# A nanobody against the glucitol/sorbitol-specific EIIA component

The starting design is a nanobody modelled against the EIIA component of the bacterial glucitol/sorbitol-specific PTS system, which it meets mainly through CDR2 and CDR3.

Target sequence: MMIYCARIVAIGLFVADGLTDKMLITFDSNGPKDCLDYSLSLEPSFREESLMILPGDRLMLAGHDYLVTAVGKGAQQALFELGHLTLVFNGDLNPCHVGAVHLSGPVPNLRDLHGNLVIEEGRP

Starting nanobody: QLQLVESGGGLVQAGGSMRLSCAASGSTSGPYMGWHRQAPGKQRELVAAIFLVDIEYDDSVKGRFTISRDNTKNTVYLQMNSLKVEDTAVYYCARSKGFSLDKLYWGQGTQVTVSS

Here is the predicted structure of the unmutated complex.
């Protein structure tokens, strides 16, 4: 079942630098300008407020289907309210900070950061 | 070169309030702004941090301390209310230059002493 969907509408100036640190930050395209320089800009199209994002869920981005391995306890609220994620592509089982979502899979290429970001419930 | 200037420390009675400031100068700062503290004989520990819009507090200060920032002054603040003797420590400002948190830049520290 889908939890979140947004269209990628812009790539911030410093996103490439973040990818070298295995990190990708997102924000709603209406977000603060200084945050958008660090971020993929998103236009949300769907969110399911009755569901929680949990380890074991799937995140589809840049042609990859990532396993969610850790979720910071403020991450979903920041995503739903601000379009904000801190994605960390290192597969860790513990979030590195309150806003982080950790993923198992390769760091995406900058050129592939288009289309949609989708989060779905994992199935047992 | 990123330089951090801390101010606002000193002596205060238990139950009192104090505000710390940390101004960054010399270069563009990254998304991390934090306060850490080190009590005598203990390791340096996180007190409060901002990573862009994500704010985190240590459980021991939650509800009493508030971290905030003024991006126009490149300054991070720590408002400390309802101070306890156990809050006595040297408080250090930490900033990142890039996304990596293993390359934090530190201020020289400011002493906060809470007397009973």
């Amino acid at each position: 079942m889908m939890i979140y969907c947004a269209r990628i509408v812009a790539i911030g100036l410093f996103v490439a630098d973040g990818l070298t640190d295995k990190m990708l930050i997102t924000f709603d395209s209406n977000g603060p300008k200084d945050c958008l320089d660090y971020s993929l800009s998103l236009e949300p199209s769907f969110r399911e407020e009755s569901l929680m994002i949990l380890p074991g869920d799937r995140l589809m981005l840049a042609g990859h289907d990532y396993l969610v391995t850790a979720v910071g306890k403020g991450a979903q609220q920041a995503l739903f309210e601000l379009g904000h994620l801190t994605l960390v592509f290192n597969g860790d089982l513990n979030p590195c900070h309150v806003g982080a979502v950790h993923l198992s899979g390769p760091v995406p290429n900058l050129r592939d950061l288009h289309g949609n970001l989708v989060i779905e419930e994992g199935r047992p | 070169q990123l330089q951090l200037v801390e101010s606002g420390g000193g002596l205060v009675q238990a139950g009192g309030s104090m505000r710390l400031s940390c101004a960054a100068s010399g270069s563009t700062s990254g998304p991390y702004m934090g306060w850490h503290r080190q009590a005598p004989g203990k390791q340096r520990e996180l007190v409060a941090a901002i990573f862009l819009v994500d704010i985190e507090y240590d459980d021991s200060v939650k509800g009493r301390f508030t971290i905030s920032r003024d991006n126009t002054k490149n300054t991070v603040y720590l408002q400390m209310n309802s101070l306890k003797v156990e809050d006595t420590a040297v408080y250090y400002c930490a900033r990142s230059k890039g996304f990596s948190l293993d390359k934090l830049y530190w201020g020289q520290g400011t002493q906060v002493t809470v007397s009973s």

Numbering runs sequentially along each chain, not by an antibody scheme. In CDR2, F51, L52 and V53 cover a largely hydrophobic surface around the target's M23, I25 and F27, while D54 hydrogen-bonds to target H84 and E56 rests on target V98. In CDR3, F99 lies among the target's G18, D21, M23, I25 and Y38. Every structure here is computed, and every verdict on binding comes from a predicted interface rather than a measurement.

## CDR2 and CDR3 across the target's face

The first candidate, V53N+F99H, underperforms the starting design in silico by a wide margin. Binder V53 had leaned on target F27 and H84, and the variant has no reliable pose. Both edits put polar groups where hydrophobic ones sat, a plausible cost, though their effects cannot be separated.

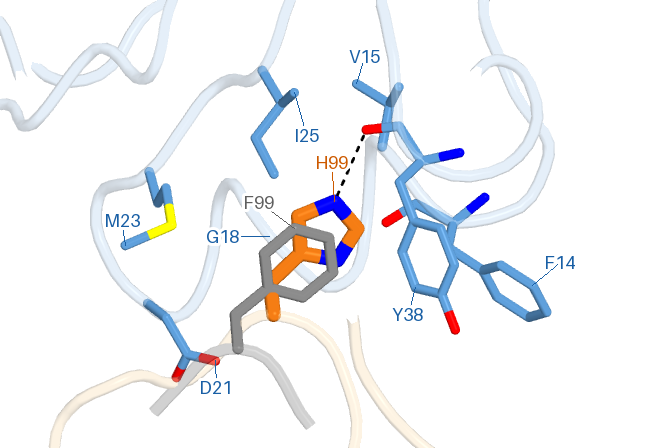
F99H near target G18, M23 and Y38, with the old side chain gray, the new one orange and target residues blue. The close-ups each come from a single predicted structure, whose polar contacts are dashed; the text follows the consensus of the predictions, so the two can differ.

D54Y also underperforms in silico. It removes the carboxylate that hydrogen-bonds to target H84, and the complex can no longer be placed with confidence. A bulky ring is probably a poor substitute for that short polar link.

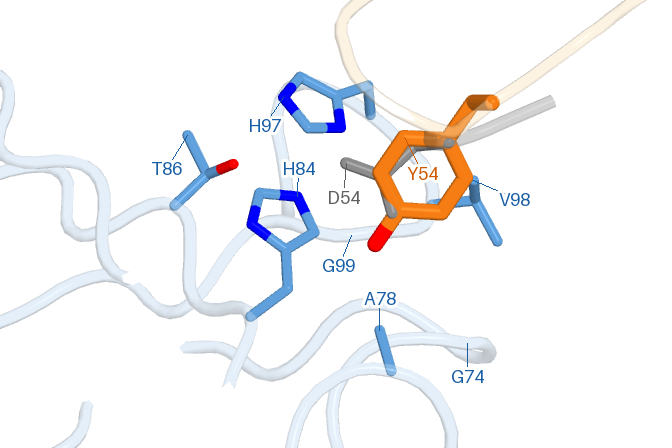
D54Y beside target H84, T86 and H97.

With D54L, the candidate again underperforms in silico. Leucine is closer to aspartate in shape, but its side chain cannot hydrogen-bond to target H84, and the pose remains uncertain. That suggests chemistry matters here as well as size.

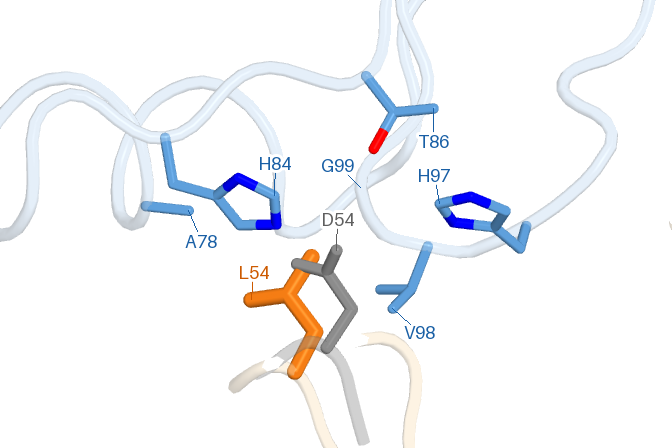
D54L among target A78, H84 and V98.

F51M+L101P outperforms the starting design in silico and becomes the incumbent. Methionine only grazes target M23, I25 and H97, where phenylalanine had packed, and neither residue at binder position 101 holds a steady contact. Elsewhere, binder P31 gains target Y38 and binder F99 gains target F14, while binder E56 leaves target V98. The benefit may come from a shift in seating, but neither edit can claim it alone.

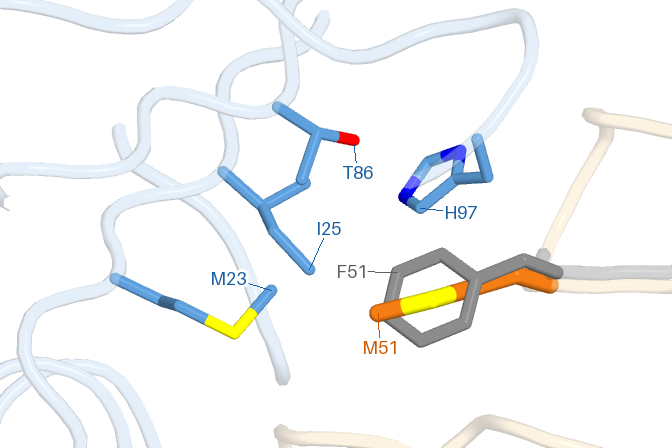
F51M facing target M23, I25 and H97.

In silico, F99Y+S100I greatly underperforms the incumbent. Binder F99 had been nestled among target residues including F14, G18, M23 and Y38, while binder S100 only brushed target D21 and M23. No dependable pose emerges. The added hydroxyl may not fit the pocket, or isoleucine may disturb the loop.

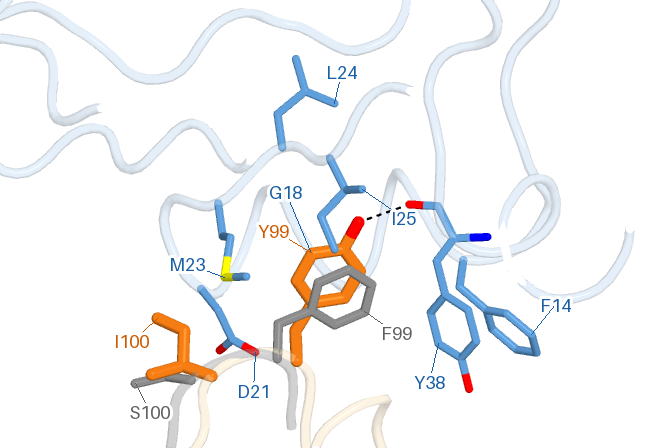
F99Y+S100I near target F14, D21, M23 and Y38.

D54I+G98K underperforms heavily in silico, with no trustworthy placement. Isoleucine cannot keep the side-chain hydrogen bond to target H84, and lysine adds bulk where the binder's glycine skimmed target D21. Either could be responsible.

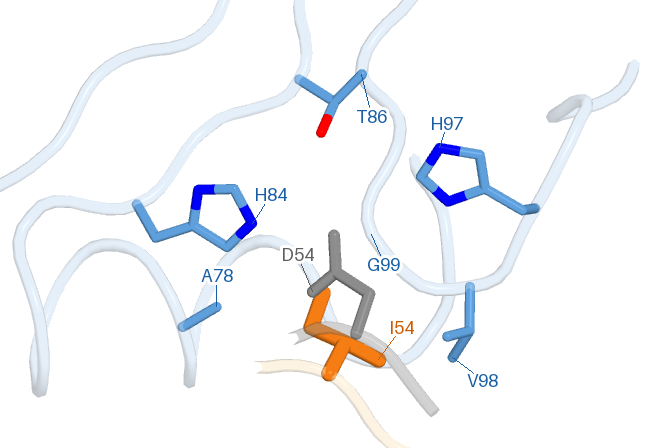
D54I beside target H84, H97 and V98.

The pair D54Q+F99R underperforms in silico by a large margin. Glutamine lengthens and neutralizes the partner of target H84, while arginine brings charge to the site around target M23 and I25. Both seem unfavorable, though the pose is too uncertain to show new contacts.

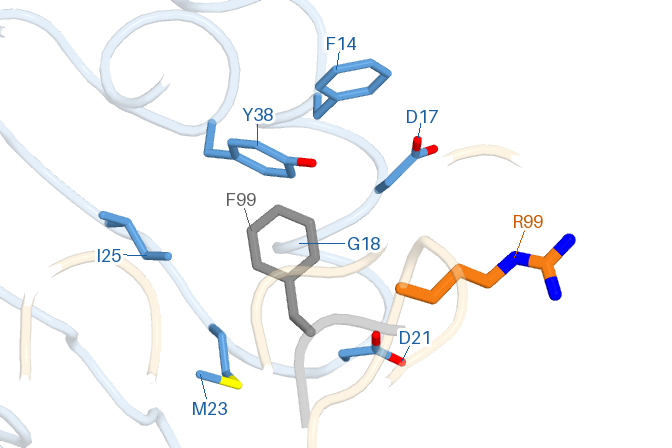
F99R laid onto the earlier design's pose, with target F14, D21, I25 and Y38.

## The loop edges and the patch around target H97

S29T+P101L underperforms the incumbent in silico. Threonine loses serine's light touch on target Y38, and the restored leucine just reaches target H97. Binder P31 also leaves target Y38, while binder E56 regains target V98. This partly undoes the earlier shift, which would fit a role for proline in shaping CDR3, although the threonine confounds the comparison.

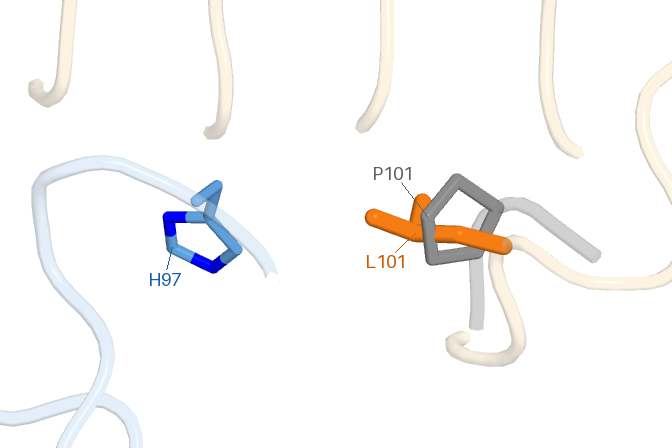
P101L next to target H97.

M51Y outperforms the incumbent in silico and is carried forward. Tyrosine settles against target M23, I25 and H97, which methionine had only grazed. Binder E56 returns to target V98, although binder L52 loses target F27. A broad, rigid ring probably fills this patch better than a flexible chain in this background.

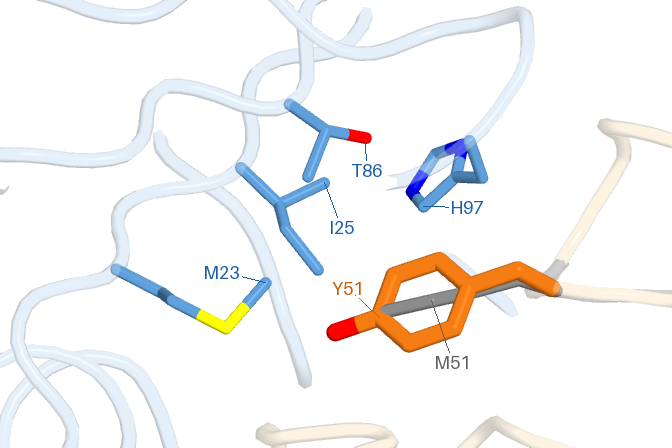
M51Y facing target M23, I25 and H97.

D54L+G98T falls far short, underperforming the new incumbent in silico. Leucine lies against target H84 and V98, but the hydrogen bond is gone, and threonine skims target D21 much as glycine did. Together with D54L alone, this suggests that nonpolar contact cannot replace the bond.

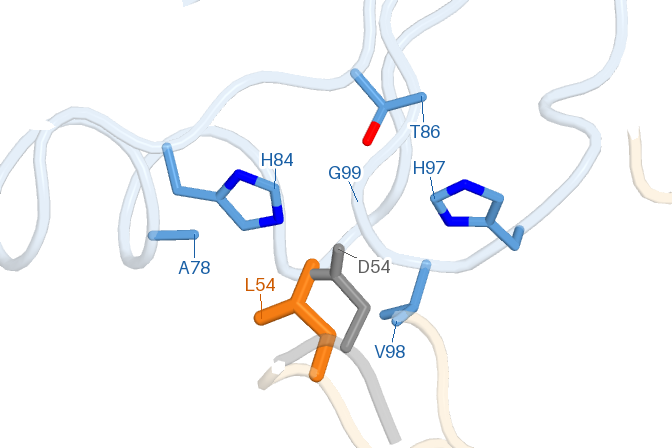
D54L with target H84, T86 and V98.

The candidate L52F+F99H underperforms in silico. Binder F52 keeps leucine's contacts with target I25 and Y38 and adds target F27, C35 and H84. Binder H99 hydrogen-bonds to the backbone of target F14 and Y38, but gives up target D17, D21, M23 and I25. Other CDR2 contacts loosen too. The lost packing may outweigh the new bonds, though either edit could drive the result.

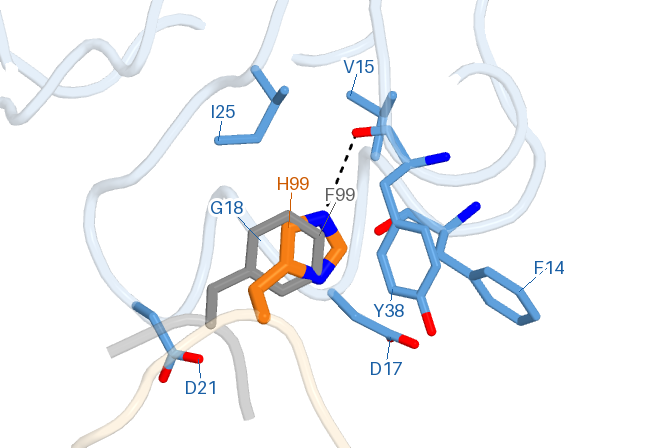
F99H among target F14, G18 and Y38.

## CDR2 beside target H84 and V98

Shortening a side chain with E56S gives a candidate that underperforms in silico. Serine scarcely reaches target V98, where glutamate had rested, and binder N71 loses its hydrogen bond to target D34. Glutamate's reach seems useful.

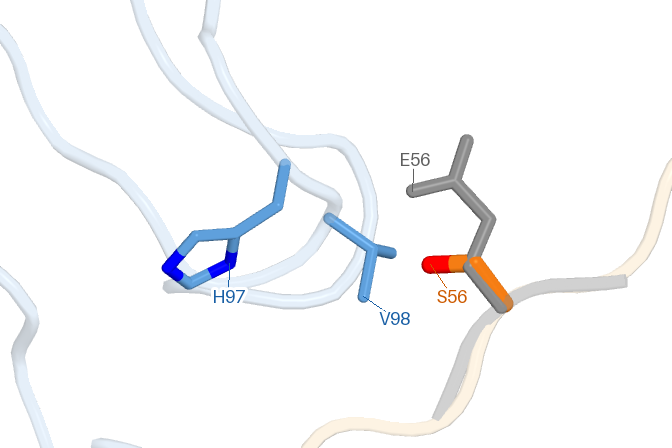
E56S near target H97 and V98.

E56M underperforms severely in silico. Methionine finds no lasting contact, binder Y51 and D54 both leave target H97, and the hydrogen bond to target H84 disappears, although binder T28 picks up target F14. Length alone appears insufficient, so glutamate's charge or polarity may help seat CDR2.

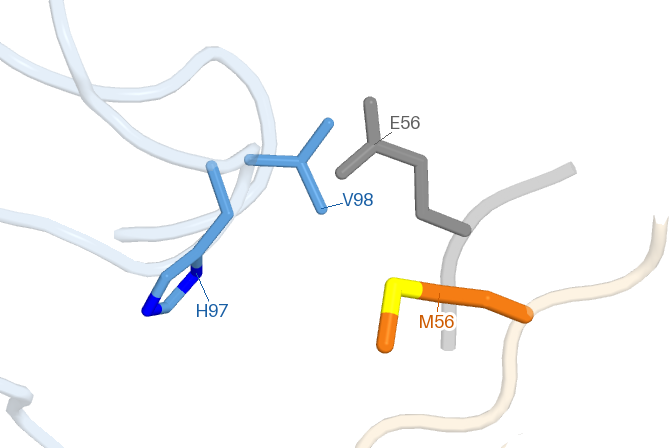
E56M beside target H97 and V98.

With D54G, the design underperforms the incumbent by a wide margin in silico. No side chain remains to bond with target H84 or lean on target H97, and the pose is unresolved. Glycine may also make the loop too flexible.

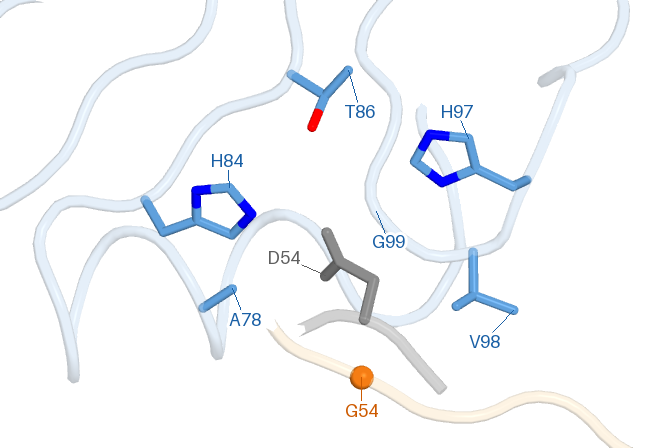
D54G near target H84, T86 and H97.

## CDR1 and the CDR3 rim

S29I+S100D outperforms the incumbent in silico and takes its place. Where serine only brushed target Y38, binder I29 packs against target F14 and D17 and makes a backbone hydrogen bond to target Y38. Binder D100 touches target D21 and M23 as lightly as serine did. The visible gain is around the hydrophobic isoleucine, but the edits arrive together and either may contribute.

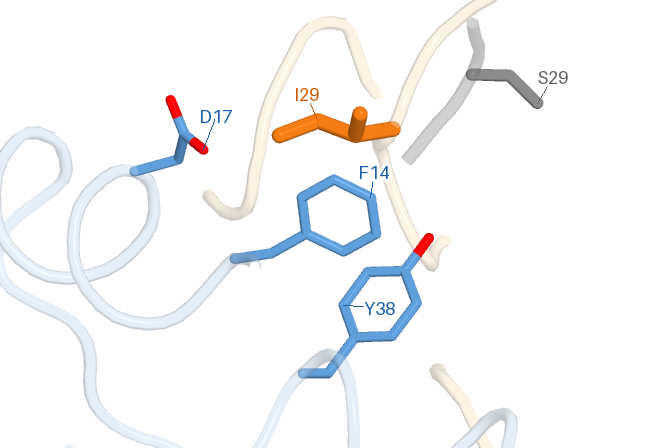
S29I with target F14, D17 and Y38.

D100N underperforms in silico. Asparagine keeps the same faint contacts with target D21 and M23, so these do not explain the result. Elsewhere, binder L52 loses target C35 and binder P101 loses target C96, hinting that the charge influences seating indirectly.

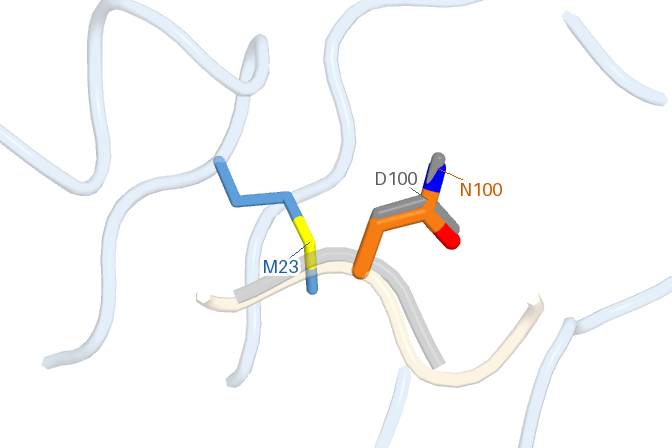
D100N next to target M23.

## CDR2 over the target's strands

In silico, V53F+D54Q underperforms by a large margin and has no credible pose. Phenylalanine may crowd target F27 and H84, where valine fitted, and glutamine may misplace the hydrogen bond to that same histidine. The two effects cannot be told apart.

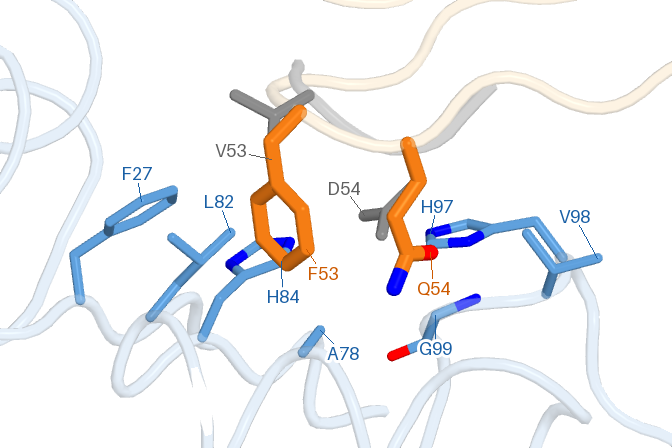
V53F+D54Q laid onto the earlier design's pose, with target F27, H84 and H97.

Y51L greatly underperforms the incumbent in silico. Leucine keeps target H97 but loses target M23. Binder D54 gains a hydrogen bond to target T86, while binder I29 loses its hold on target F14, D17 and Y38. The smaller side chain may let the nanobody tilt toward CDR2 at the expense of CDR1.

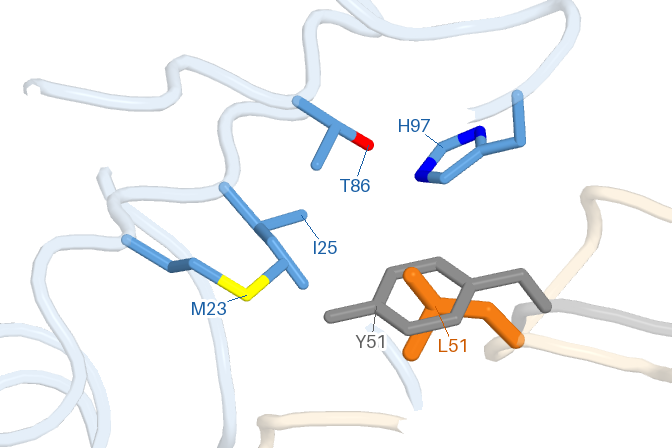
Y51L facing target M23, T86 and H97.

Y51R, too, underperforms heavily in silico. Tyrosine had bridged target M23 and H97, and with arginine no convincing pose is found. A long, positively charged chain probably suits this partly hydrophobic patch poorly.

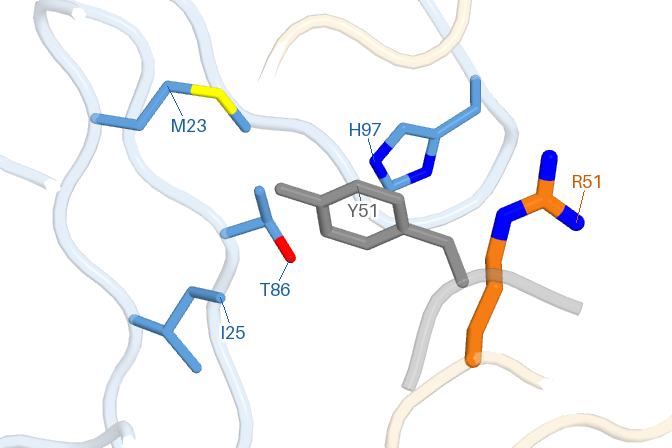
Y51R near target M23, I25 and H97.

## The whole interface

The best design overall carries S29I+F51Y+S100D+L101P. It far outperforms the starting nanobody in silico, and its interface is predicted with confidence.

Final nanobody: QLQLVESGGGLVQAGGSMRLSCAASGSTIGPYMGWHRQAPGKQRELVAAIYLVDIEYDDSVKGRFTISRDNTKNTVYLQMNSLKVEDTAVYYCARSKGFDPDKLYWGQGTQVTVSS

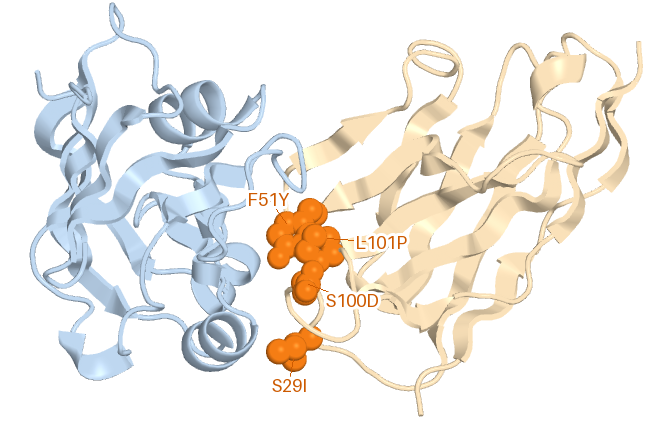
The whole final complex, with the target pale blue, the binder pale orange and side chains that differ from the start as orange spheres.

The predictions favor a hydrophobic core with a polar anchor beside it. Binder F99 fills the pocket lined by target F14, G18, M23, I25 and Y38, while binder L52 and V53 cover the surface around target F27. Every candidate that changes these binder positions underperforms, though always with a second edit present. The anchor is binder D54, whose short carboxylate hydrogen-bonds to target H84; tyrosine, leucine and glycine each do worse there as single edits.

Around that core, the predictions favor an aromatic ring at binder position 51, spanning target M23 and H97, where tyrosine beats methionine, leucine and arginine. They also prefer glutamate at binder position 56, against target V98, and aspartate over asparagine at binder position 100. Binder I29, against target F14, and binder P101, against target M23 and C96, extend the nonpolar contact, although neither is tested alone. For predicted binding, the things to avoid are polar or charged replacements for binder F99, non-aromatic ones for binder Y51, and loss of the binder's acidic side chains at 54, 56 and 100.